The target is a DUF2845 domain-containing protein from an unclassified Pseudomonas: MKTRLTLLGLPLLLLAGESFASLRCEKGIASEGDRMVEVQSKCGEPVSQNVIAYSKTRTGNRSVEVEVQEWVYGPRSGGMLYFLRFEGGILKRIESKRGS

The starting binder is an antibody Fv: VH: DVQLQESGPGLVKPSQSLSLTCSVTGYSKTSGYSWNWIRQFPGNKLEWMGYITNNGITRYNPSLKNRVSITRDTSKNQFFLKLNSVTAEDTARYYCTRYNFSFDYWGQGTLVTVSA VL: DIVMTQSQKFMSTSVGDRVSITCKASQNIQQALAWYQQKPGQSPKLLIYSASNRYTGVPDRFTGSGSGTDFTLTINNMKSEDLADYFCQQSLYFPRTFGAGTKLELK

Modelled complex:
């Protein structure tokens, strides 16, 4: 499986599973599906935390709105920044980007 | 620690605007919170009115959106409530609060009576 | 709007008792539920956030439980200073909404 990276070419190698589902932190692994409180407990205070949007979602036949927040952790080794997107207080997406 | 205190007139005439100030002390963090107004009616019912975030995003209770505005002055660590066209039904105790996962700091509240 | 229902407006209790106050949400709010205590002439005070997390300085006789639509605040070994109004509040959906409160009284 170590030769896995050559399977799918360029687009898959950067976003495939490696930054897909989790972020290792000092007190545990922050995973998609974690609540904000759990992520803060595992990873500590983010360097930035902002409301960035509101998302409509359906509950039964009703459309309701939840808050969307972006948390930023880092920089870590190599200048890596980690952008955590929470919708309704639930971690939905983790992206990593090099600062340079 | 963070402390919040409401100030403003306790008596407002019908059809006028209610204006309140929340003064915040002990706050040093520049992100991560929202600053909220909540009122408590006679009979103890609590109603969330709206908020402003550290980065200036506002949101209001739909039941009030045409009458309410919330603003801030970051240089003075203050945020403000304006409620237009008040009636006797707006008589309540008005609280300013900080939100971080829940409403963790509350001011003492200020009673506003709407009466001719 | 999400309706938060506290079916008991008043509850009679005695010092030393175990007291359970319930709150129901009209829709699934996951664990986005807080409990507040309010004594006469005072502002509300946060007890529990995220359904079960005790806020700093809150005695451990206060516990929160539940998820989804059904939530409970339990006070073990009831003390006279616990006589107050108790409110639940949901934070998942806008607008934020509160229960009507449960007043704890001595028998």
């Amino acid at each position: 499986m170590k030769t896995r990276l050559t399977l799918l070419g360029l687009p898959l190698l950067l976003l495939a599973g490696e930054s897909f589902a989790s972020l290792r932190c000092e007190k545990g692994i922050a995973s998609e599906g974690d609540r904000m409180v759990e992520v803060q407990s595992k990873c500590g205070e983010p360097v930035s935390q902002n409301v960035i949007a509101y998302s409509k979602t359906r509950t039964g036949n009703r459309s309701v709105e939840v808050e969307v927040q972006e948390w930023v952790y880092g920089p870590r080794s190599g200048g890596m920044l980690y952008f955590l997107r929470f919708e309704g207080g639930i971690l939905k997406r983790i992206e990593s980007k090099r600062g340079s | 620690d963070v402390q919040l205190q409401e100030s403003g007139p306790g008596l407002v005439k019908p059809s006028q605007s209610l204006s309140l100030t929340c003064s915040v002390t002990g706050y040093s963090k520049t992100s991560g919170y929202s600053w909220n107004w909540i009122r408590q009616f006679p009979g103890n019912k609590l109603e969330w009115m709206g908020y402003i975030t550290n980065n200036g995003i506002t949101r209001y209770n739909p039941s009030l959106k045409n009458r309410v505005s919330i603003t801030r002055d970051t240089s003075k660590n203050q945020f403000f409530l304006k409620l237009n066209s008040v009636t006797a039904e707006d008589t309540a105790r008005y609280y300013c609060t900080r939100y971080n996962f829940s409403f963790d700091y509350w001011g003492q509240g200020t009673l506003v009576t709407v009466s001719a | 709007d999400i309706v938060m229902t506290q079916s008991q407006k008043f509850m009679s209790t005695s010092v030393g008792d175990r007291v359970s106050i319930t709150c129901k949400a009209s829709q699934n709010i996951q664990q986005a539920l807080a409990w507040y205590q309010q004594k006469p002439g005072q502002s509300p005070k946060l007890l529990i956030y995220s359904a079960s997390n005790r806020y700093t300085g809150v005695p451990d006789r206060f516990t929160g439980s539940g998820s989804g639509t059904d939530f409970t605040l339990t006070i073990n070994n009831m003390k006279s200073e616990d006589l107050a109004d108790y409110f639940c509040q949901q934070s998942l959906y806008f607008p934020r909404t509160f229960g009507a409160g449960t007043k704890l009284e001595l028998k």

The site centres on the target's strands at Q49 to Y54 and V64 to E67, flanked by a helix carrying M36, V37 and Q40 and by loop residues R35 and G88. The binder's CDR-H1 and CDR-H2 lie along the first stretch, CDR-L3 covers the second, CDR-H3 meets the helix, and CDR-L1 reaches R35.

Binder residues are labelled heavy-chain or light-chain and numbered sequentially along each chain. All structures and binding outcomes here are computational estimates, and none has been measured.

With light-chain F94->E, the binder is predicted to bind less readily. This CDR-L3 phenylalanine rests against target Y54 and E67, and the variant yields no reliable model of the complex. A likely reason is that a negative charge replaces a nonpolar ring beside the target's acidic E67.

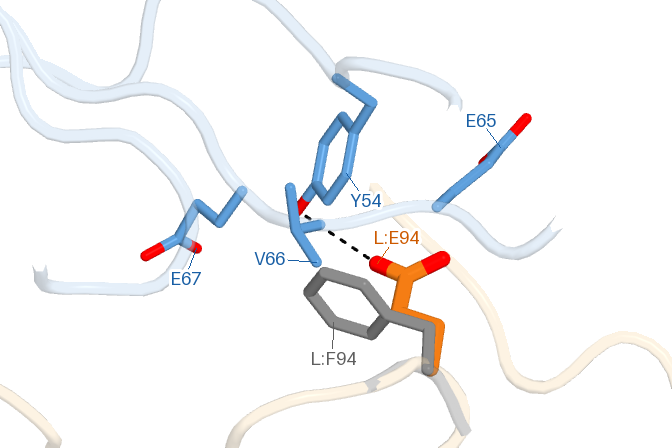
Light-chain F94->E is shown with the old side chain in gray, the new one in orange, and target Y54, E65, V66 and E67 in blue. Here and below, any dashes link polar atoms that lie close in one sampled model; a bond that most other predictions lack is treated as absent in the text.

Adding light-chain Q30->E to the starting design should make binding far weaker. The CDR-L1 glutamine only grazes target G88 and I90, yet the glutamate variant cannot be placed with confidence. Such light contacts do not explain so large a loss.

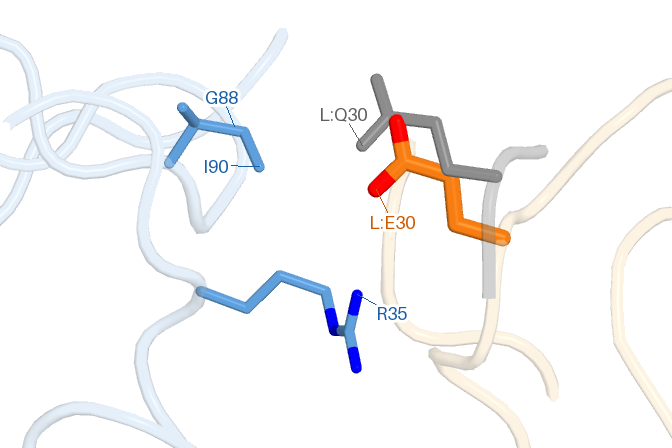
Light-chain Q30->E is shown with target R35, G88 and I90.

Swap in heavy-chain I57->M and T58->I, and the design ends up a stronger predicted binder. In CDR-H2, methionine keeps the contact with target V51 and adds Y54, plausibly because it reaches farther than isoleucine. Position 58 goes from no stable contact to brushing target Y54. Both mutations are carried forward in the best design so far.

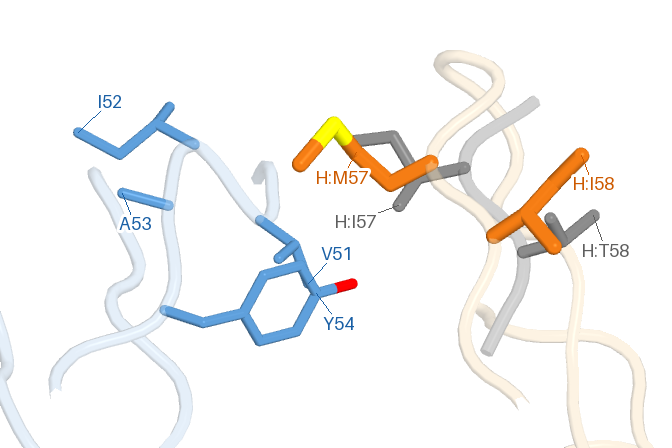
Heavy-chain I57->M and T58->I appear beside target V51, I52, A53 and Y54.

When you put heavy-chain N100->E and light-chain S50->I into this design, computed affinity falls. In CDR-H3, a hydrogen bond to target Q49 gives way to a negative charge near target E45, suggesting repulsion. In CDR-L2, isoleucine sits on target V37 as serine does. The binder also shifts on the target, and neither mutation can be blamed alone.

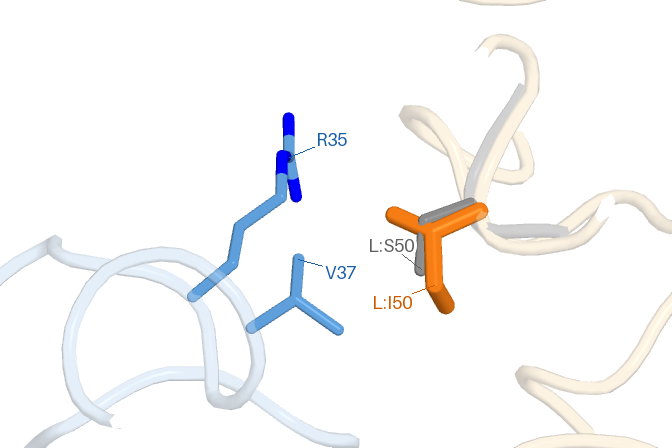
Light-chain S50->I is shown with target R35 and V37.

If the best design so far takes light-chain F94->M, it is expected to bind more strongly. Here phenylalanine contacts target Y54, E65 and E67, and its backbone hydrogen-bonds to that of E65. Methionine keeps only the bond and the E65 packing, so a slimmer nonpolar side chain may fit better despite touching less. The mutation is kept.

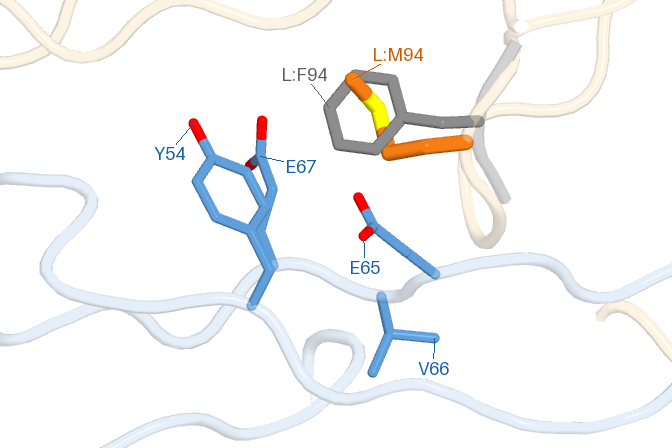
Light-chain F94->M is drawn among target Y54, E65, V66 and E67.

Once heavy-chain G32->W and light-chain M94->S are introduced, the modelled interaction weakens sharply, and no trustworthy bound structure emerges. Both original residues form backbone hydrogen bonds, the CDR-H1 glycine with target Q49 and the methionine with target E65. Tryptophan may be too bulky for such a close approach, while serine offers little packing surface, but the effects are not separated.

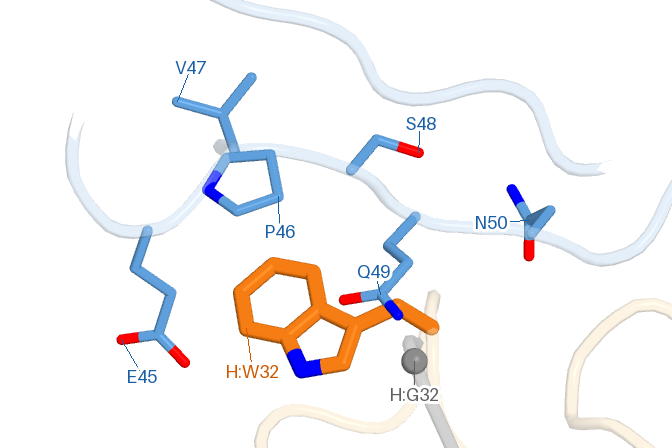
Heavy-chain G32->W is shown along target E45 to N50.

Given heavy-chain F101->L and light-chain L92->F, the binder is predicted to bind about as before. The CDR-H3 phenylalanine spans target M36, V37, Q40 and W71, whereas leucine reaches only M36. The new CDR-L3 ring adds target V66 to G88, and light-chain Q30 leaves target I90. Gains may offset losses, and the pair is not kept.

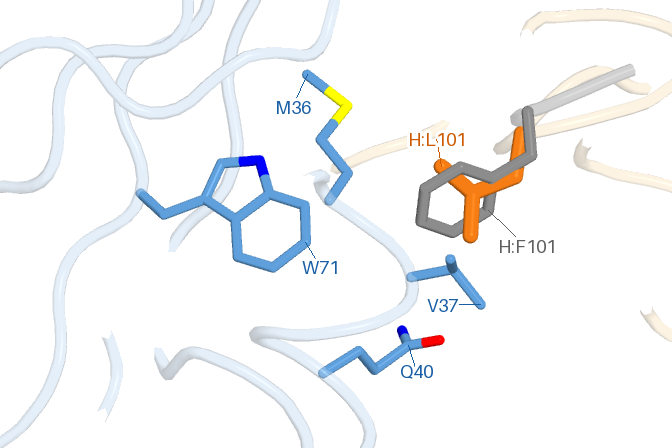
Heavy-chain F101->L is shown with target M36, V37, Q40 and W71.

Adding heavy-chain N55->R and I58->V should weaken binding. The CDR-H2 asparagine lies against target N50 and hydrogen-bonds to the V51 backbone; arginine stays against N50 and bonds to it instead. Position 58 still skims target Y54. Heavy-chain K29 loses its salt bridge to target E45, and heavy-chain S31 its bond to the target Q49 backbone, which suggests a disturbed fit along the strand.

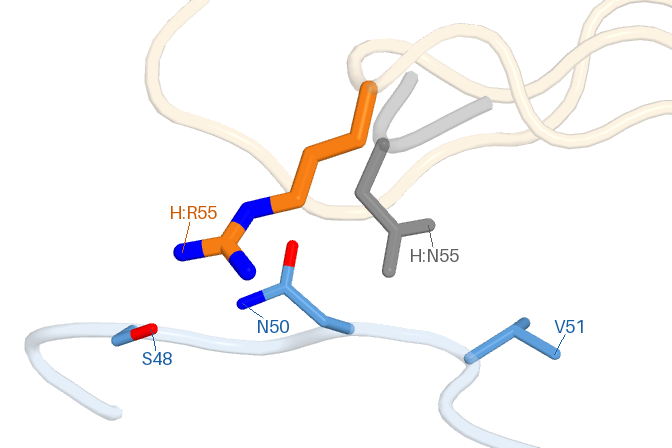
Heavy-chain N55->R appears beside target S48, N50 and V51.

Swap in heavy-chain T53->M and F101->M, and the prediction is a much weaker binder. Position 53 in CDR-H2 stays on target V51, but position 101 keeps only M36, giving up V37, Q40 and W71. Heavy-chain Y51 stops packing against target Y54 and E67, as does heavy-chain N55 against target N50, although light-chain M94 gains target E67. Thinner packing across both heavy-chain loops probably accounts for the drop.

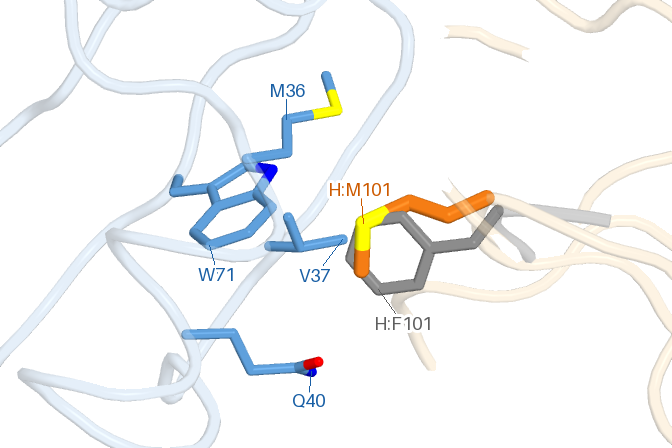
Heavy-chain F101->M is drawn among target M36, V37, Q40 and W71.

When you put in heavy-chain N100->Y, predicted affinity roughly holds. Asparagine hydrogen-bonds to target Q49, while tyrosine leans on Q49 and bonds to it, Q40 and E45. The extra bonds bring no clear gain, perhaps because polar groups must give up water to form them. Asparagine stays.

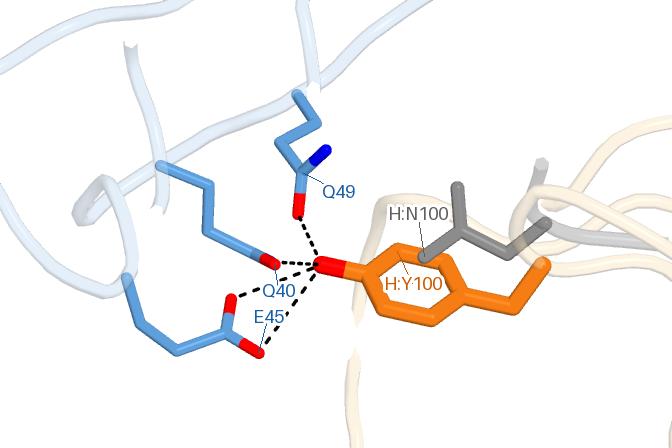
Heavy-chain N100->Y is shown with target Q40, E45 and Q49.

If the binder is edited by heavy-chain M57->I, it is expected to bind less strongly. Methionine bridges target V51 and Y54, while isoleucine here holds only Y54. Because heavy-chain I58 remains, this reversion isolates the value of methionine, which seems to lie in covering both residues at once.

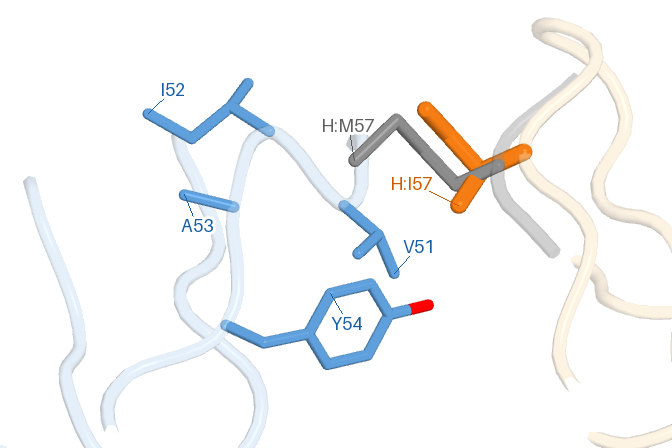
Heavy-chain M57->I is shown along target V51 to Y54.

Once heavy-chain M57->F and R59->G are introduced, the computed interaction weakens greatly. Phenylalanine spreads across target V51, I52, A53 and Y54, but glycine loses arginine's salt bridge to target E65 and most of its contact with Y54. Light-chain M94 trades packing on target E65 for Y54, and the heavy-chain K29 salt bridge disappears. Losing the arginine is a plausible cause, though it is never changed alone.

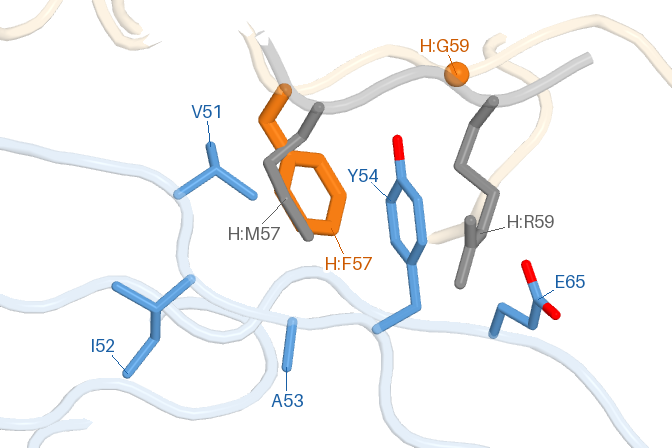
Heavy-chain M57->F and R59->G appear with target V51 to Y54 and E65.

Carrying light-chain Q31->Y, the binder is predicted to bind much as before. The CDR-L1 glutamine both hydrogen-bonds to target R35 and rests against it. Tyrosine keeps just the packing, and light-chain Q30 loses target I90. The hydrogen bond appears replaceable, but the variant is not adopted.

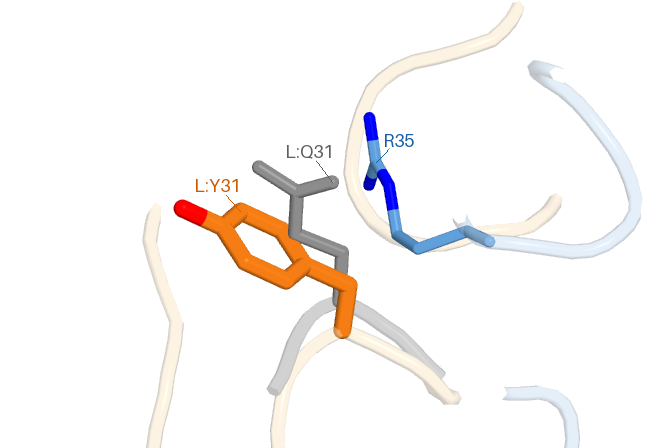
Light-chain Q31->Y is shown beside target R35.

Adding heavy-chain Y51->M and light-chain L92->V should make binding weaker. Methionine still touches target Y54 but loses the E67 packing and the CDR-H2 tyrosine's hydrogen bonds to both. Valine only brushes target E65 to E67 and G88, where leucine sits against G88. Heavy-chain M57 gains target I52 and A53, and light-chain M94 gains target Y54, apparently without making up the difference.

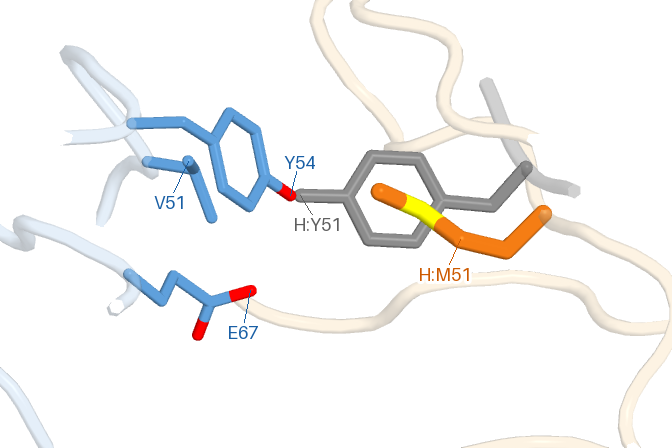
Heavy-chain Y51->M is drawn with target V51, Y54 and E67.

Swap in heavy-chain F101->L and light-chain Y93->L, and the modelled binder ends up far weaker. Position 101 again holds only target M36, while position 93 in CDR-L3 keeps target V64 but loses V66. Also gone are the heavy-chain K29 salt bridge and the packing of heavy-chain Y51 on target E67 and light-chain M94 on target E65. The same heavy-chain leucine is tolerated when its partner mutation adds a V66 contact, so reducing both hydrophobic patches together may be the problem.

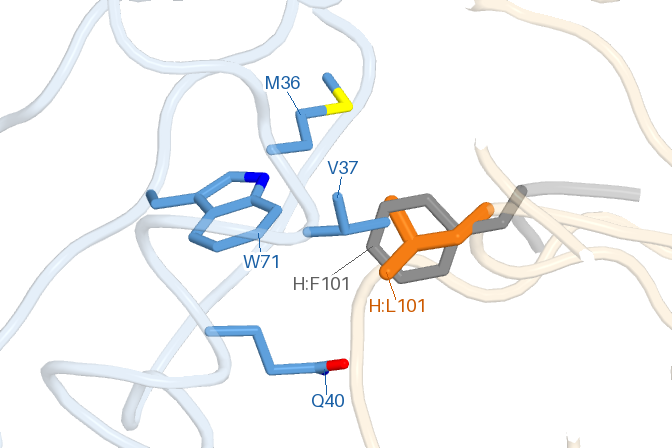
Heavy-chain F101->L appears among target M36, V37, Q40 and W71.

When you put light-chain A32->Q and M94->L into the binder, predicted affinity rises. Alanine in CDR-L1 makes no lasting contact, while glutamine just reaches target M36 and G89. Leucine keeps the backbone bond to target E65 and moves its packing to Y54. Light-chain Q30 leaves target I90 to settle against R35 and G89 and hydrogen-bond to the G88 backbone, which may outweigh the loss of the heavy-chain K29 salt bridge. Both mutations join the best design so far, and they share the credit.

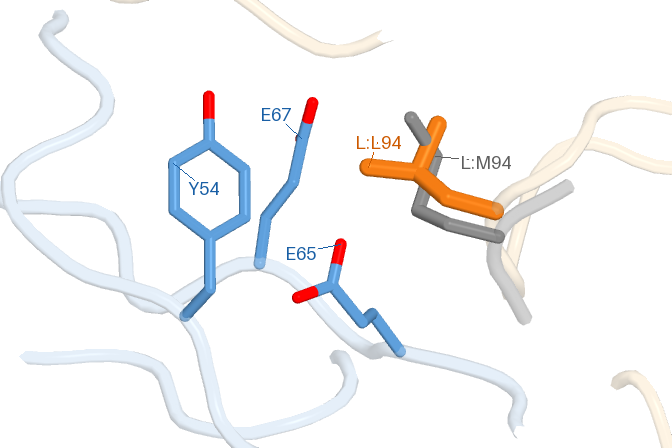
Light-chain M94->L is shown with target Y54, E65 and E67.

If this design takes light-chain I29->V and L94->F, it is expected to bind less strongly. Neither residue at CDR-L1 position 29 steadily touches the target. Phenylalanine keeps leucine's contacts and adds packing against target E65 and E67; light-chain Q32 also bonds to the target G88 backbone, and light-chain L92 gains target V66. However, light-chain Q30 loses its hold on target R35, G88 and G89, which may matter more.

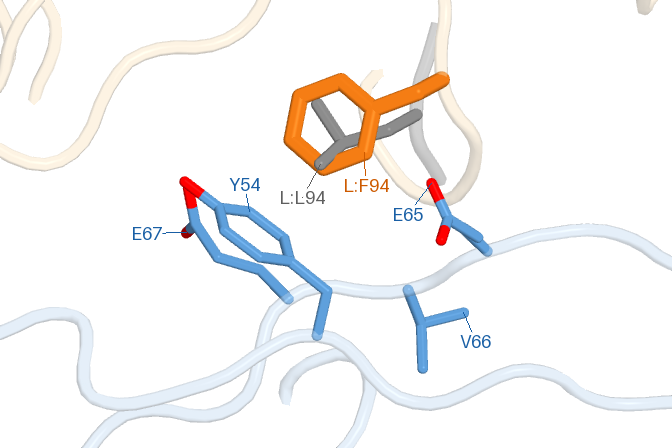
Light-chain L94->F is drawn among target Y54, E65, V66 and E67.

Once light-chain L92->G and L94->N are introduced, the predicted interaction weakens. Glycine gives up target G88 and merely grazes E65 and V66. Asparagine keeps the backbone bond and adds packing and another hydrogen bond with target E65, but leaves Y54. Light-chain Q30 again loses target R35, G88 and G89. The new polar contact seems a poor exchange for these losses.

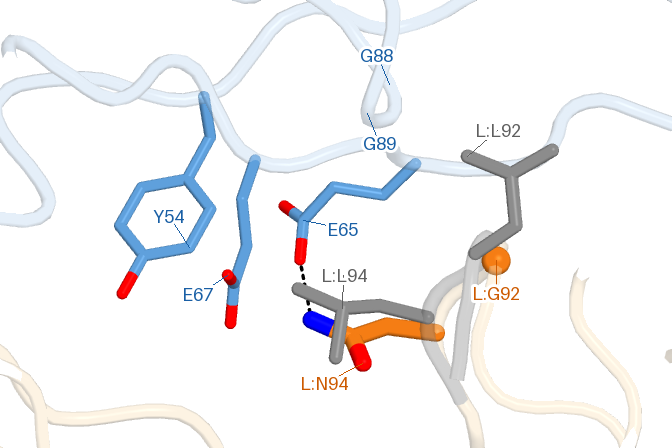
Light-chain L92->G and L94->N appear with target Y54, E65, E67, G88 and G89.

The best design overall carries heavy-chain I57->M and T58->I with light-chain A32->Q and F94->L. Its interface is confidently modelled, and it is predicted to bind far better than the start.

Its sequence is: VH: DVQLQESGPGLVKPSQSLSLTCSVTGYSKTSGYSWNWIRQFPGNKLEWMGYITNNGMIRYNPSLKNRVSITRDTSKNQFFLKLNSVTAEDTARYYCTRYNFSFDYWGQGTLVTVSA VL: DIVMTQSQKFMSTSVGDRVSITCKASQNIQQQLAWYQQKPGQSPKLLIYSASNRYTGVPDRFTGSGSGTDFTLTINNMKSEDLADYFCQQSLYLPRTFGAGTKLELK

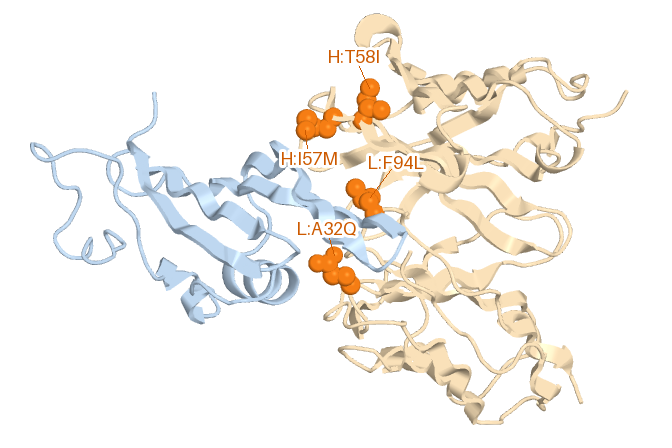
The whole final complex is shown with the target in pale blue, the binder in pale orange, and the side chains that differ from the start as orange spheres.

Against this target, the predictions favor nonpolar packing around V51 and Y54, with polar partners for nearby E65 and E67. Heavy-chain position 57 does best with a long, flexible methionine, and light-chain position 94 with leucine or methionine in place of phenylalanine. Heavy-chain Y51 hydrogen-bonds to target Y54 and E67, while heavy-chain R59 and light-chain R96 form salt bridges with target E65 and E67, respectively.

Around this centre, the favored design has aromatic rings at heavy-chain F101, on the target's helix and W71, and at light-chain Y93, on target V64 and V66. It keeps a small heavy-chain G32 and a polar heavy-chain N55 for bonds to the target's backbone, and neutral glutamines at light-chain positions 30 to 32 near target R35 and G88 to G89. Many of these preferences come from paired mutations and are tentative.

The predictions argue against glutamate at light-chain positions 30 and 94 and, less certainly, at heavy-chain position 100. They also discourage bulk at heavy-chain position 32, small polar residues at light-chain position 94, and removing heavy-chain R59 or the aromatic contacts of heavy-chain Y51, heavy-chain F101 and light-chain Y93 without compensation.